Redesigning a nanobody against SdhE

The starting design is a 113-residue nanobody (VHH) that settles into no reliable position on its target, the FAD assembly factor SdhE from Gammaproteobacteria. All structures and changes in binding here are computed, and no experiment has checked them.

Target sequence: MEKSLLVKQLNFKARRGMKETSRIVRNLLDQIEDMSDEDLLELKKFIDLDDQKMFDYIFKHREIFFKDFSKLKKYFII

Starting nanobody: DVQLVESGGGLVQPGGSLRLSCAASESISKYIFMAWYRQGPGEQRELVAVIFIDGATYYADSVKGRFTISRDNAKNMVYLLMSNLRPEDTAVYYCNRDGLGPWGQGTQVTVSS

The predicted pose of the binder on its target:
Amino acid sequence: MEKSLLVKQLNFKARRGMKETSRIVRNLLDQIEDMSDEDLLELKKFIDLDDQKMFDYIFKHREIFFKDFSKLKKYFII
Amino acid sequence: DVQLVESGGGLVQPGGSLRLSCAASESISKYIFMAWYRQGPGEQRELVAVIFIDGATYYADSVKGRFTISRDNAKNMVYLLMSNLRPEDTAVYYCNRDGLGPWGQGTQVTVSS
Repeated sequence: MEKSLLVKQLNFKARRGMKETSRIVRNLLDQIEDMSDEDLLELKKFIDLDDQKMFDYIFKHREIFFKDFSKLKKYFII
Repeated sequence: DVQLVESGGGLVQPGGSLRLSCAASESISKYIFMAWYRQGPGEQRELVAVIFIDGATYYADSVKGRFTISRDNAKNMVYLLMSNLRPEDTAVYYCNRDGLGPWGQGTQVTVSS
């Protein structure tokens, strides 16, 4: 899949019913040019989560989140 | 590893105000968010407020309109201004850079008449 098309599709999925998850997804998409193909596959899996599960991962169960989405960890901290 | 030191807690009467501070050992400007959590006696740690890298904020419903999170990137500080405090706000308050450990010692807030 072309990177430009993927970015467009992921931007639509960043429009979510929760402001908090929308913000998280936007911050990750702002870094998409730094992502490898493996990182992008994991990002897509993360963005496909429903809002409540994403919120719980990020704000309540962060240790489990970074275990399950280890390739995304570096995009939250440096 | 980053170190986070909370301070500013204390004993306050209902309706009172406190400002909590969180000092970070490194630059906070690179984290997607910084947050305050609290843990009441016998309770799970719960999210209180979030400040995102772009300045947007989130508040738990129980504190919305009464608490304000802010940050000063130049000083590596995060703040929680608490007003109109209630007995239900009694907890140990923790700051954290993305919901990960290690957690600091926290700062105790006690709201009692």

Residues are numbered sequentially along each chain, not by an antibody scheme. Every substitution is in the nanobody, and each mutant is built from and compared with the working design, the best so far.

1. What happens with Lys30→Leu in the CDR1 loop and Asp54→Tyr in CDR2? Result: The mutant is predicted to bind more weakly. Both substitutions trade a charge for a more hydrophobic side chain, but neither design docks convincingly, so no particular contact can be blamed. The starting design remains the working design.

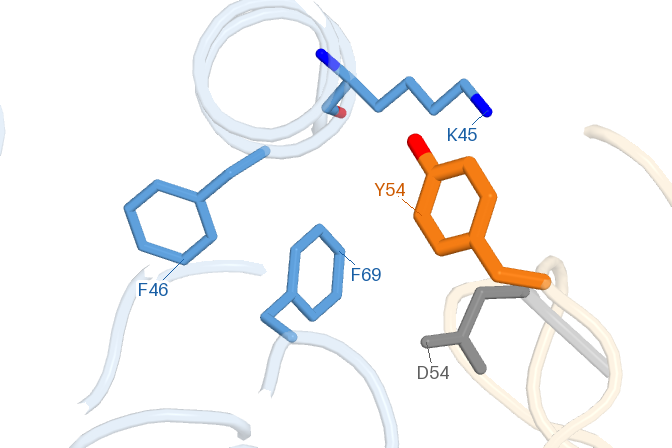
Asp54→Tyr near target Lys45, Phe46 and Phe69, with the old binder laid onto the new pose (old side chain gray, new one orange, target residues blue). The close-ups each come from a single predicted structure, whose polar contacts are dashed; the text counts only contacts that most of the models share.

2. How does Asp54→Ser fare alongside Tyr58→Trp, both in CDR2? Result: The modelled interaction gets weaker. Serine removes a negative charge and tryptophan enlarges an aromatic ring. With the placement still uncertain, the cause is unclear, and the pair is dropped.

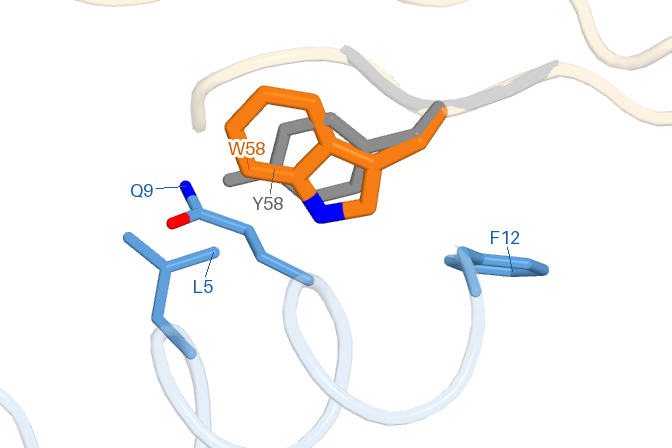
Tyr58→Trp near target Leu5, Gln9 and Phe12, with the old binder laid onto the new pose.

3. What does Lys30→Arg do on its own? Result: Predicted binding is essentially unchanged. Both side chains are long and positively charged, which may be why the swap matters little. The nanobody still finds no definite site, and Lys30 stays.

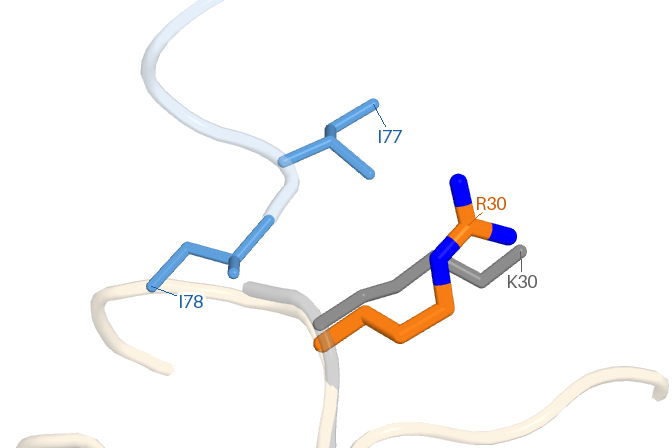
Lys30→Arg near target Ile77 and Ile78.

4. What is the effect of Phe52→Val in CDR2? Result: It is predicted to diminish binding. Valine is hydrophobic too, but offers far less surface than a flat aromatic ring. The pose is too uncertain to show whether that is the reason, and Phe52 is retained.

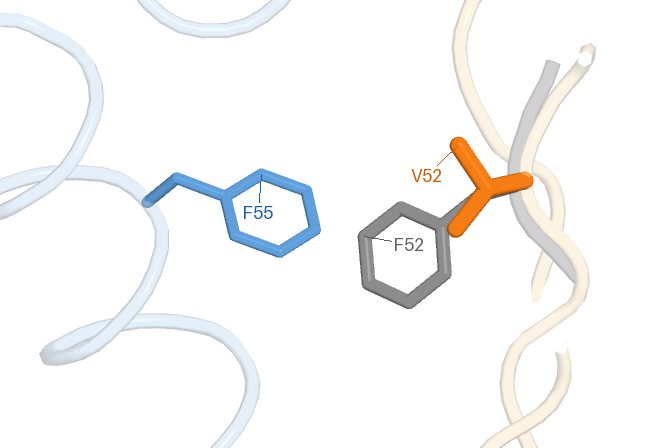
Phe52→Val near target Phe55, with the old binder laid onto the new pose.

5. What follows from Phe33→Trp in CDR1 together with Tyr58→Asp? Result: This mutant is predicted to bind more weakly. One ring grows while another gives way to a short acid. There are no trustworthy contacts to separate their effects, and neither substitution is kept.

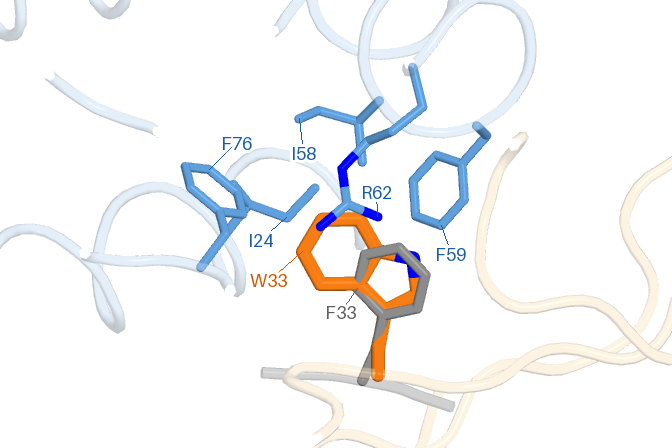
Phe33→Trp near target Ile24, Ile58, Phe59, Arg62 and Phe76.

6. How does Tyr58→Arg alone compare? Result: The modelled interaction weakens. A flexible, positive side chain replaces the ring, again without a dependable pose. As the only substitution, it shows that the predictions prefer tyrosine to arginine here, so Tyr58 stays.

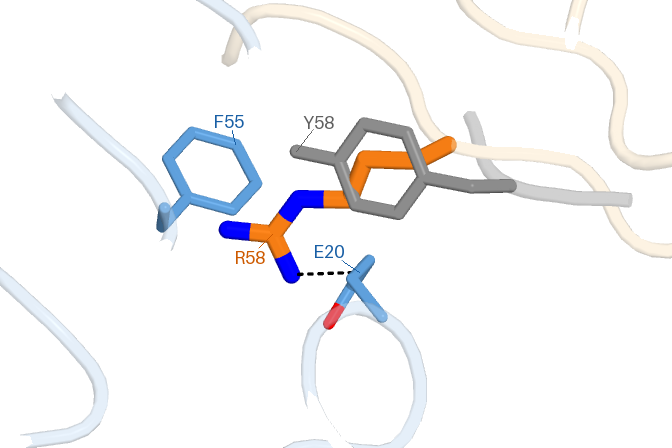
Tyr58→Arg near target Glu20 and Phe55.

7. What about Tyr31→Phe in CDR1 with Phe52→His? Result: The pair is predicted to diminish binding and is set aside. Position 31 loses a hydroxyl, and position 52 takes a smaller, more polar ring. The docking remains unresolved, and either could be responsible.

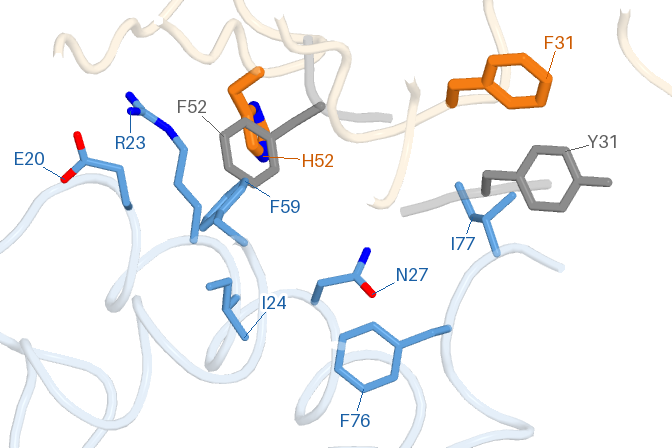
Phe52→His and Tyr31→Phe near target Glu20, Arg23, Ile24, Asn27, Phe59, Phe76 and Ile77.

8. What does Phe52→Leu do? Result: The nanobody is predicted to bind more weakly, so Phe52 remains. No reliable contacts explain this, but the valine and leucine mutants together suggest that hydrophobicity alone is not enough. The ring's size or shape may matter.

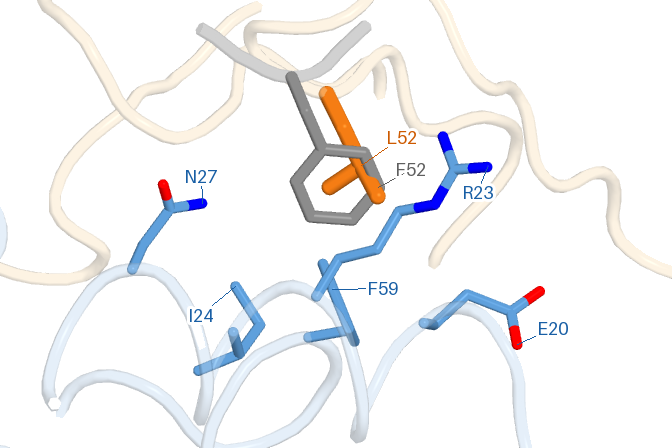
Phe52→Leu near target Glu20, Arg23, Ile24, Asn27 and Phe59.

9. How does Tyr58→Asp behave when paired with Gly99→Leu in CDR3? Result: The modelled interaction gets weaker, and the pair is discarded. Leucine adds bulk at a flexible point in the loop, but no clear pose emerges. Tyr58→Asp also appears in mutant 5, which makes it a suspect, though it is not tested alone.

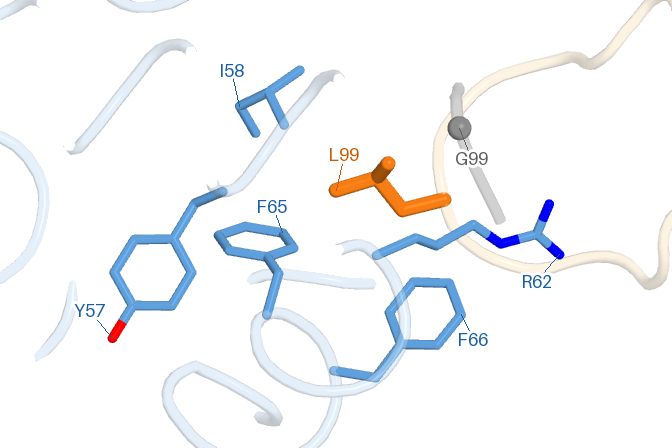
Gly99→Leu near target Tyr57, Ile58, Arg62, Phe65 and Phe66, with the old binder laid onto the new pose.

10. What comes of Arg97→Leu and Asp98→Phe, neighbours in CDR3? Result: The mutant is predicted to bind much more tightly. The nanobody now takes a well-defined position, with its Phe98 lying against target Phe66, Lys73 and Phe76, while its Leu97 makes no consistent contact. A ring plausibly suits this aromatic patch better than aspartate, whose charge is costly to bury. Removing Arg97 may also help, so the gain belongs to the pair. This becomes the working design.

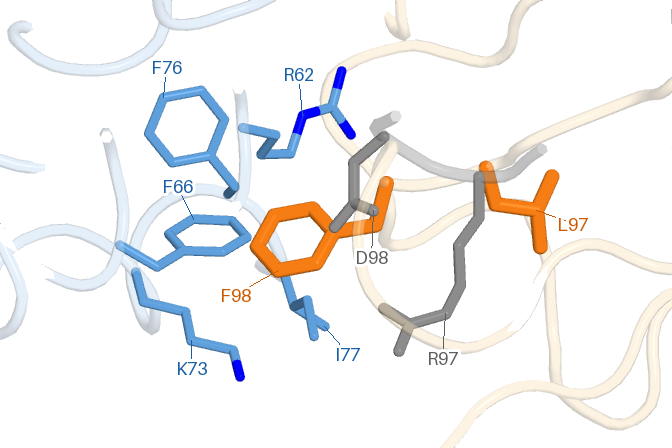
Asp98→Phe and Arg97→Leu near target Arg62, Phe66, Lys73, Phe76 and Ile77.

11. What happens when Lys30→Arg is combined with Phe98→Glu? Result: The combination is predicted to diminish binding. Like lysine, the binder's Arg30 rests on target Ile77 and forms a backbone-to-backbone hydrogen bond with Ile78, and it now presses against Ile78 as well. Binder Phe33 gains contact with target Ile24. The new Glu98 still meets target Phe66 and Phe76 but loses Lys73, despite their opposite charges. An acid among these rings is the likelier culprit, since Lys30→Arg is neutral in mutant 3, albeit on a different background. Neither is kept.

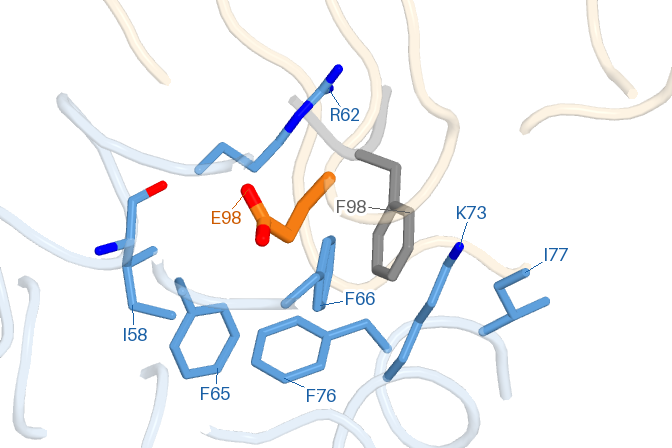
Phe98→Glu near target Ile58, Arg62, Phe65, Phe66, Lys73, Phe76 and Ile77.

12. How does the design respond to Ala56→Gly in CDR2? Result: The modelled interaction gets stronger. Alanine sits against target Arg23, whereas glycine only grazes it. Elsewhere, binder Phe52 trades target Ile24 for Phe59, and binder Phe98 gains target Arg62. Removing the methyl group may relieve crowding or free the backbone, letting these rings settle more favorably. Gly56 joins the working design.

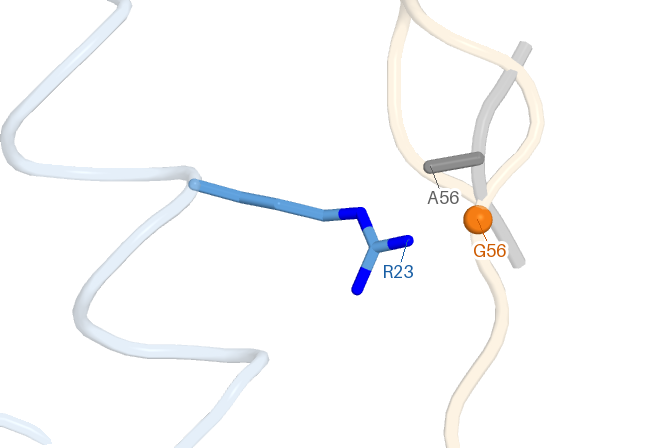
Ala56→Gly near target Arg23.

13. What do Leu97→Trp and Gly99→Pro do in CDR3? Result: Together they are predicted to boost binding. Trp97, like leucine before it, only brushes target Arg62. Gly99 makes glancing contact with target Phe66 and Lys73, whereas Pro99 nestles against both and against Phe76 and Ile77. The backbone of binder Leu100 gains a hydrogen bond to target Arg62, although binder Phe33 loses target Phe76. Proline may both fill the patch and stiffen the loop, but its share cannot be separated from tryptophan's. Both enter the working design.

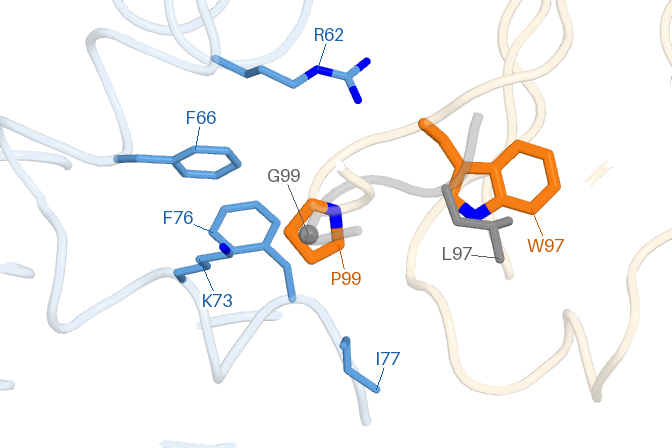
Gly99→Pro and Leu97→Trp near target Arg62, Phe66, Lys73, Phe76 and Ile77.

14. What is the effect of Ile53→Leu in CDR2? Result: The modelled interaction stays about the same. Either side chain just skims target Asn27 and Ile78, so exchanging these hydrophobic isomers probably alters little at the edge of the interface. Ile53 stays.

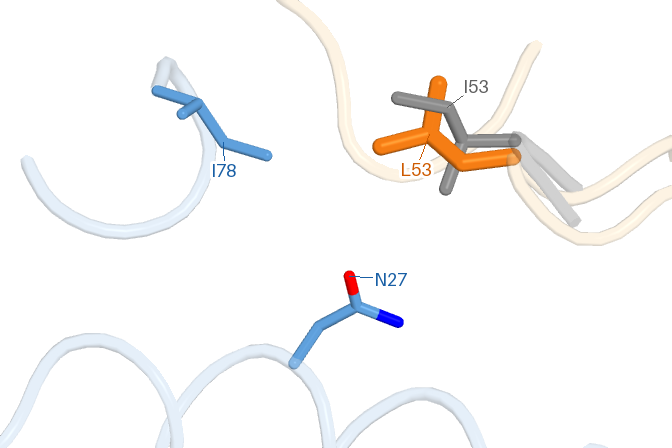
Ile53→Leu near target Asn27 and Ile78.

15. How do Tyr31→Trp and Phe98→Pro fare together? Result: The mutant is predicted to bind more weakly. Trp31 leans on target Ile77 just as tyrosine does. In the working design, Phe98 reaches target Ile58, Arg62, Phe65, Phe66 and Phe76, but Pro98 keeps only Phe76. Binder Lys30 shifts its packing from target Ile77 to Ile78, while binder Phe33 and Phe52 regain target Phe76 and Ile24, respectively. Proline's short reach probably explains the loss, though Trp31 may contribute. Both are rejected.

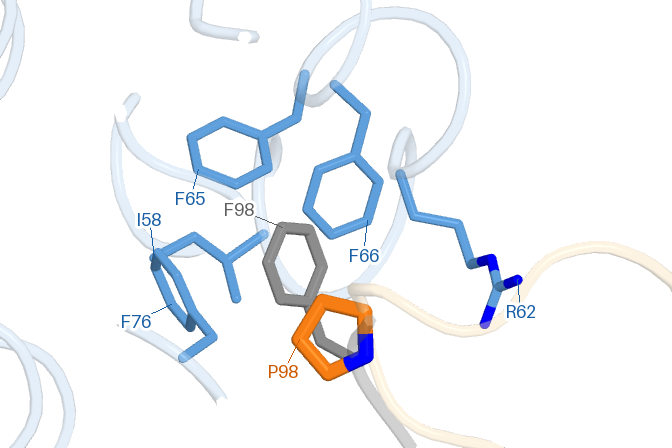
Phe98→Pro near target Ile58, Arg62, Phe65, Phe66 and Phe76.

16. What happens with Phe52→Trp and Gly56→Leu in CDR2? Result: The modelled interaction gets much weaker. Trp52 keeps phenylalanine's contacts with target Glu20, Arg23 and Phe59, and Leu56 presses on Arg23, which glycine hardly reaches. Over in CDR3, the backbone hydrogen bond from binder Leu100 to target Arg62 disappears. The added bulk may push the nanobody out of alignment, consistent with the preference for glycine over alanine at 56, but neither substitution is isolated. The working design stands.

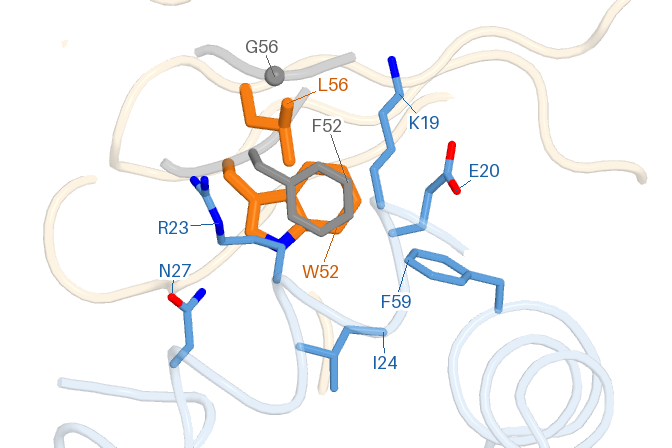
Phe52→Trp and Gly56→Leu near target Lys19, Glu20, Arg23, Ile24, Asn27 and Phe59.

The best design overall is mutant 13, which differs from the start by Ala56→Gly, Arg97→Trp, Asp98→Phe and Gly99→Pro. It has a confidently modelled interface and is predicted to bind much more tightly than the starting design.

Final nanobody: DVQLVESGGGLVQPGGSLRLSCAASESISKYIFMAWYRQGPGEQRELVAVIFIDGGTYYADSVKGRFTISRDNAKNMVYLLMSNLRPEDTAVYYCNWFPLGPWGQGTQVTVSS

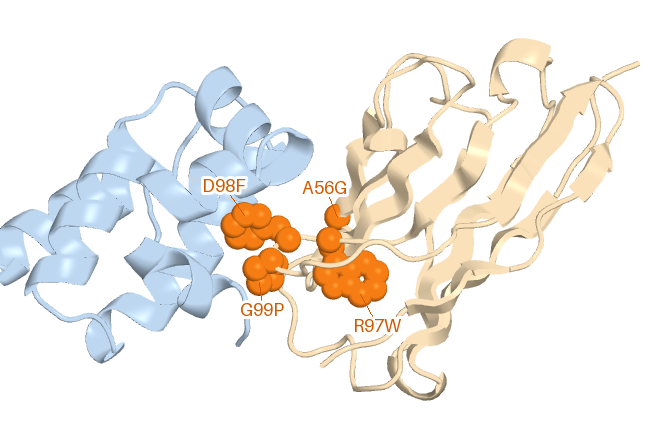
The whole final complex, with the target pale blue, the binder pale orange and the side chains that differ from the start as orange spheres.

What does SdhE want from a binder? The predictions favor rings and nonpolar side chains covering a phenylalanine-rich helical surface. In CDR3, that means an aromatic at 98 reaching target Ile58, Arg62, Phe65, Phe66 and Phe76, beside a compact proline at 99. Position 97 holds an uncharged residue that makes little contact. Binder Phe33, Leu47, Val50 and Phe52 gather around target Phe59, and binder Tyr58 covers target Glu20 and Phe55. In CDR1, Lys30 and Tyr31 rest on target Ile77, while Ile32 meets target Asn27 and Phe76.

Polar groups complete the modelled fit. Target Arg62 forms hydrogen bonds with binder Tyr37, Asn96 and the Leu100 backbone, and Tyr37 also bonds to the backbone of target Phe59. Binder Asp54 makes a salt bridge with target Arg23, and the binder's backbone at 30 pairs with that of target Ile78.

The predictions favor keeping Phe52, Asp54 and Tyr58, since every mutant that replaces one fares worse, though often alongside another substitution. They argue against an acid or proline at 98 and against bulk at 56, where glycine does best even though larger side chains touch the target more.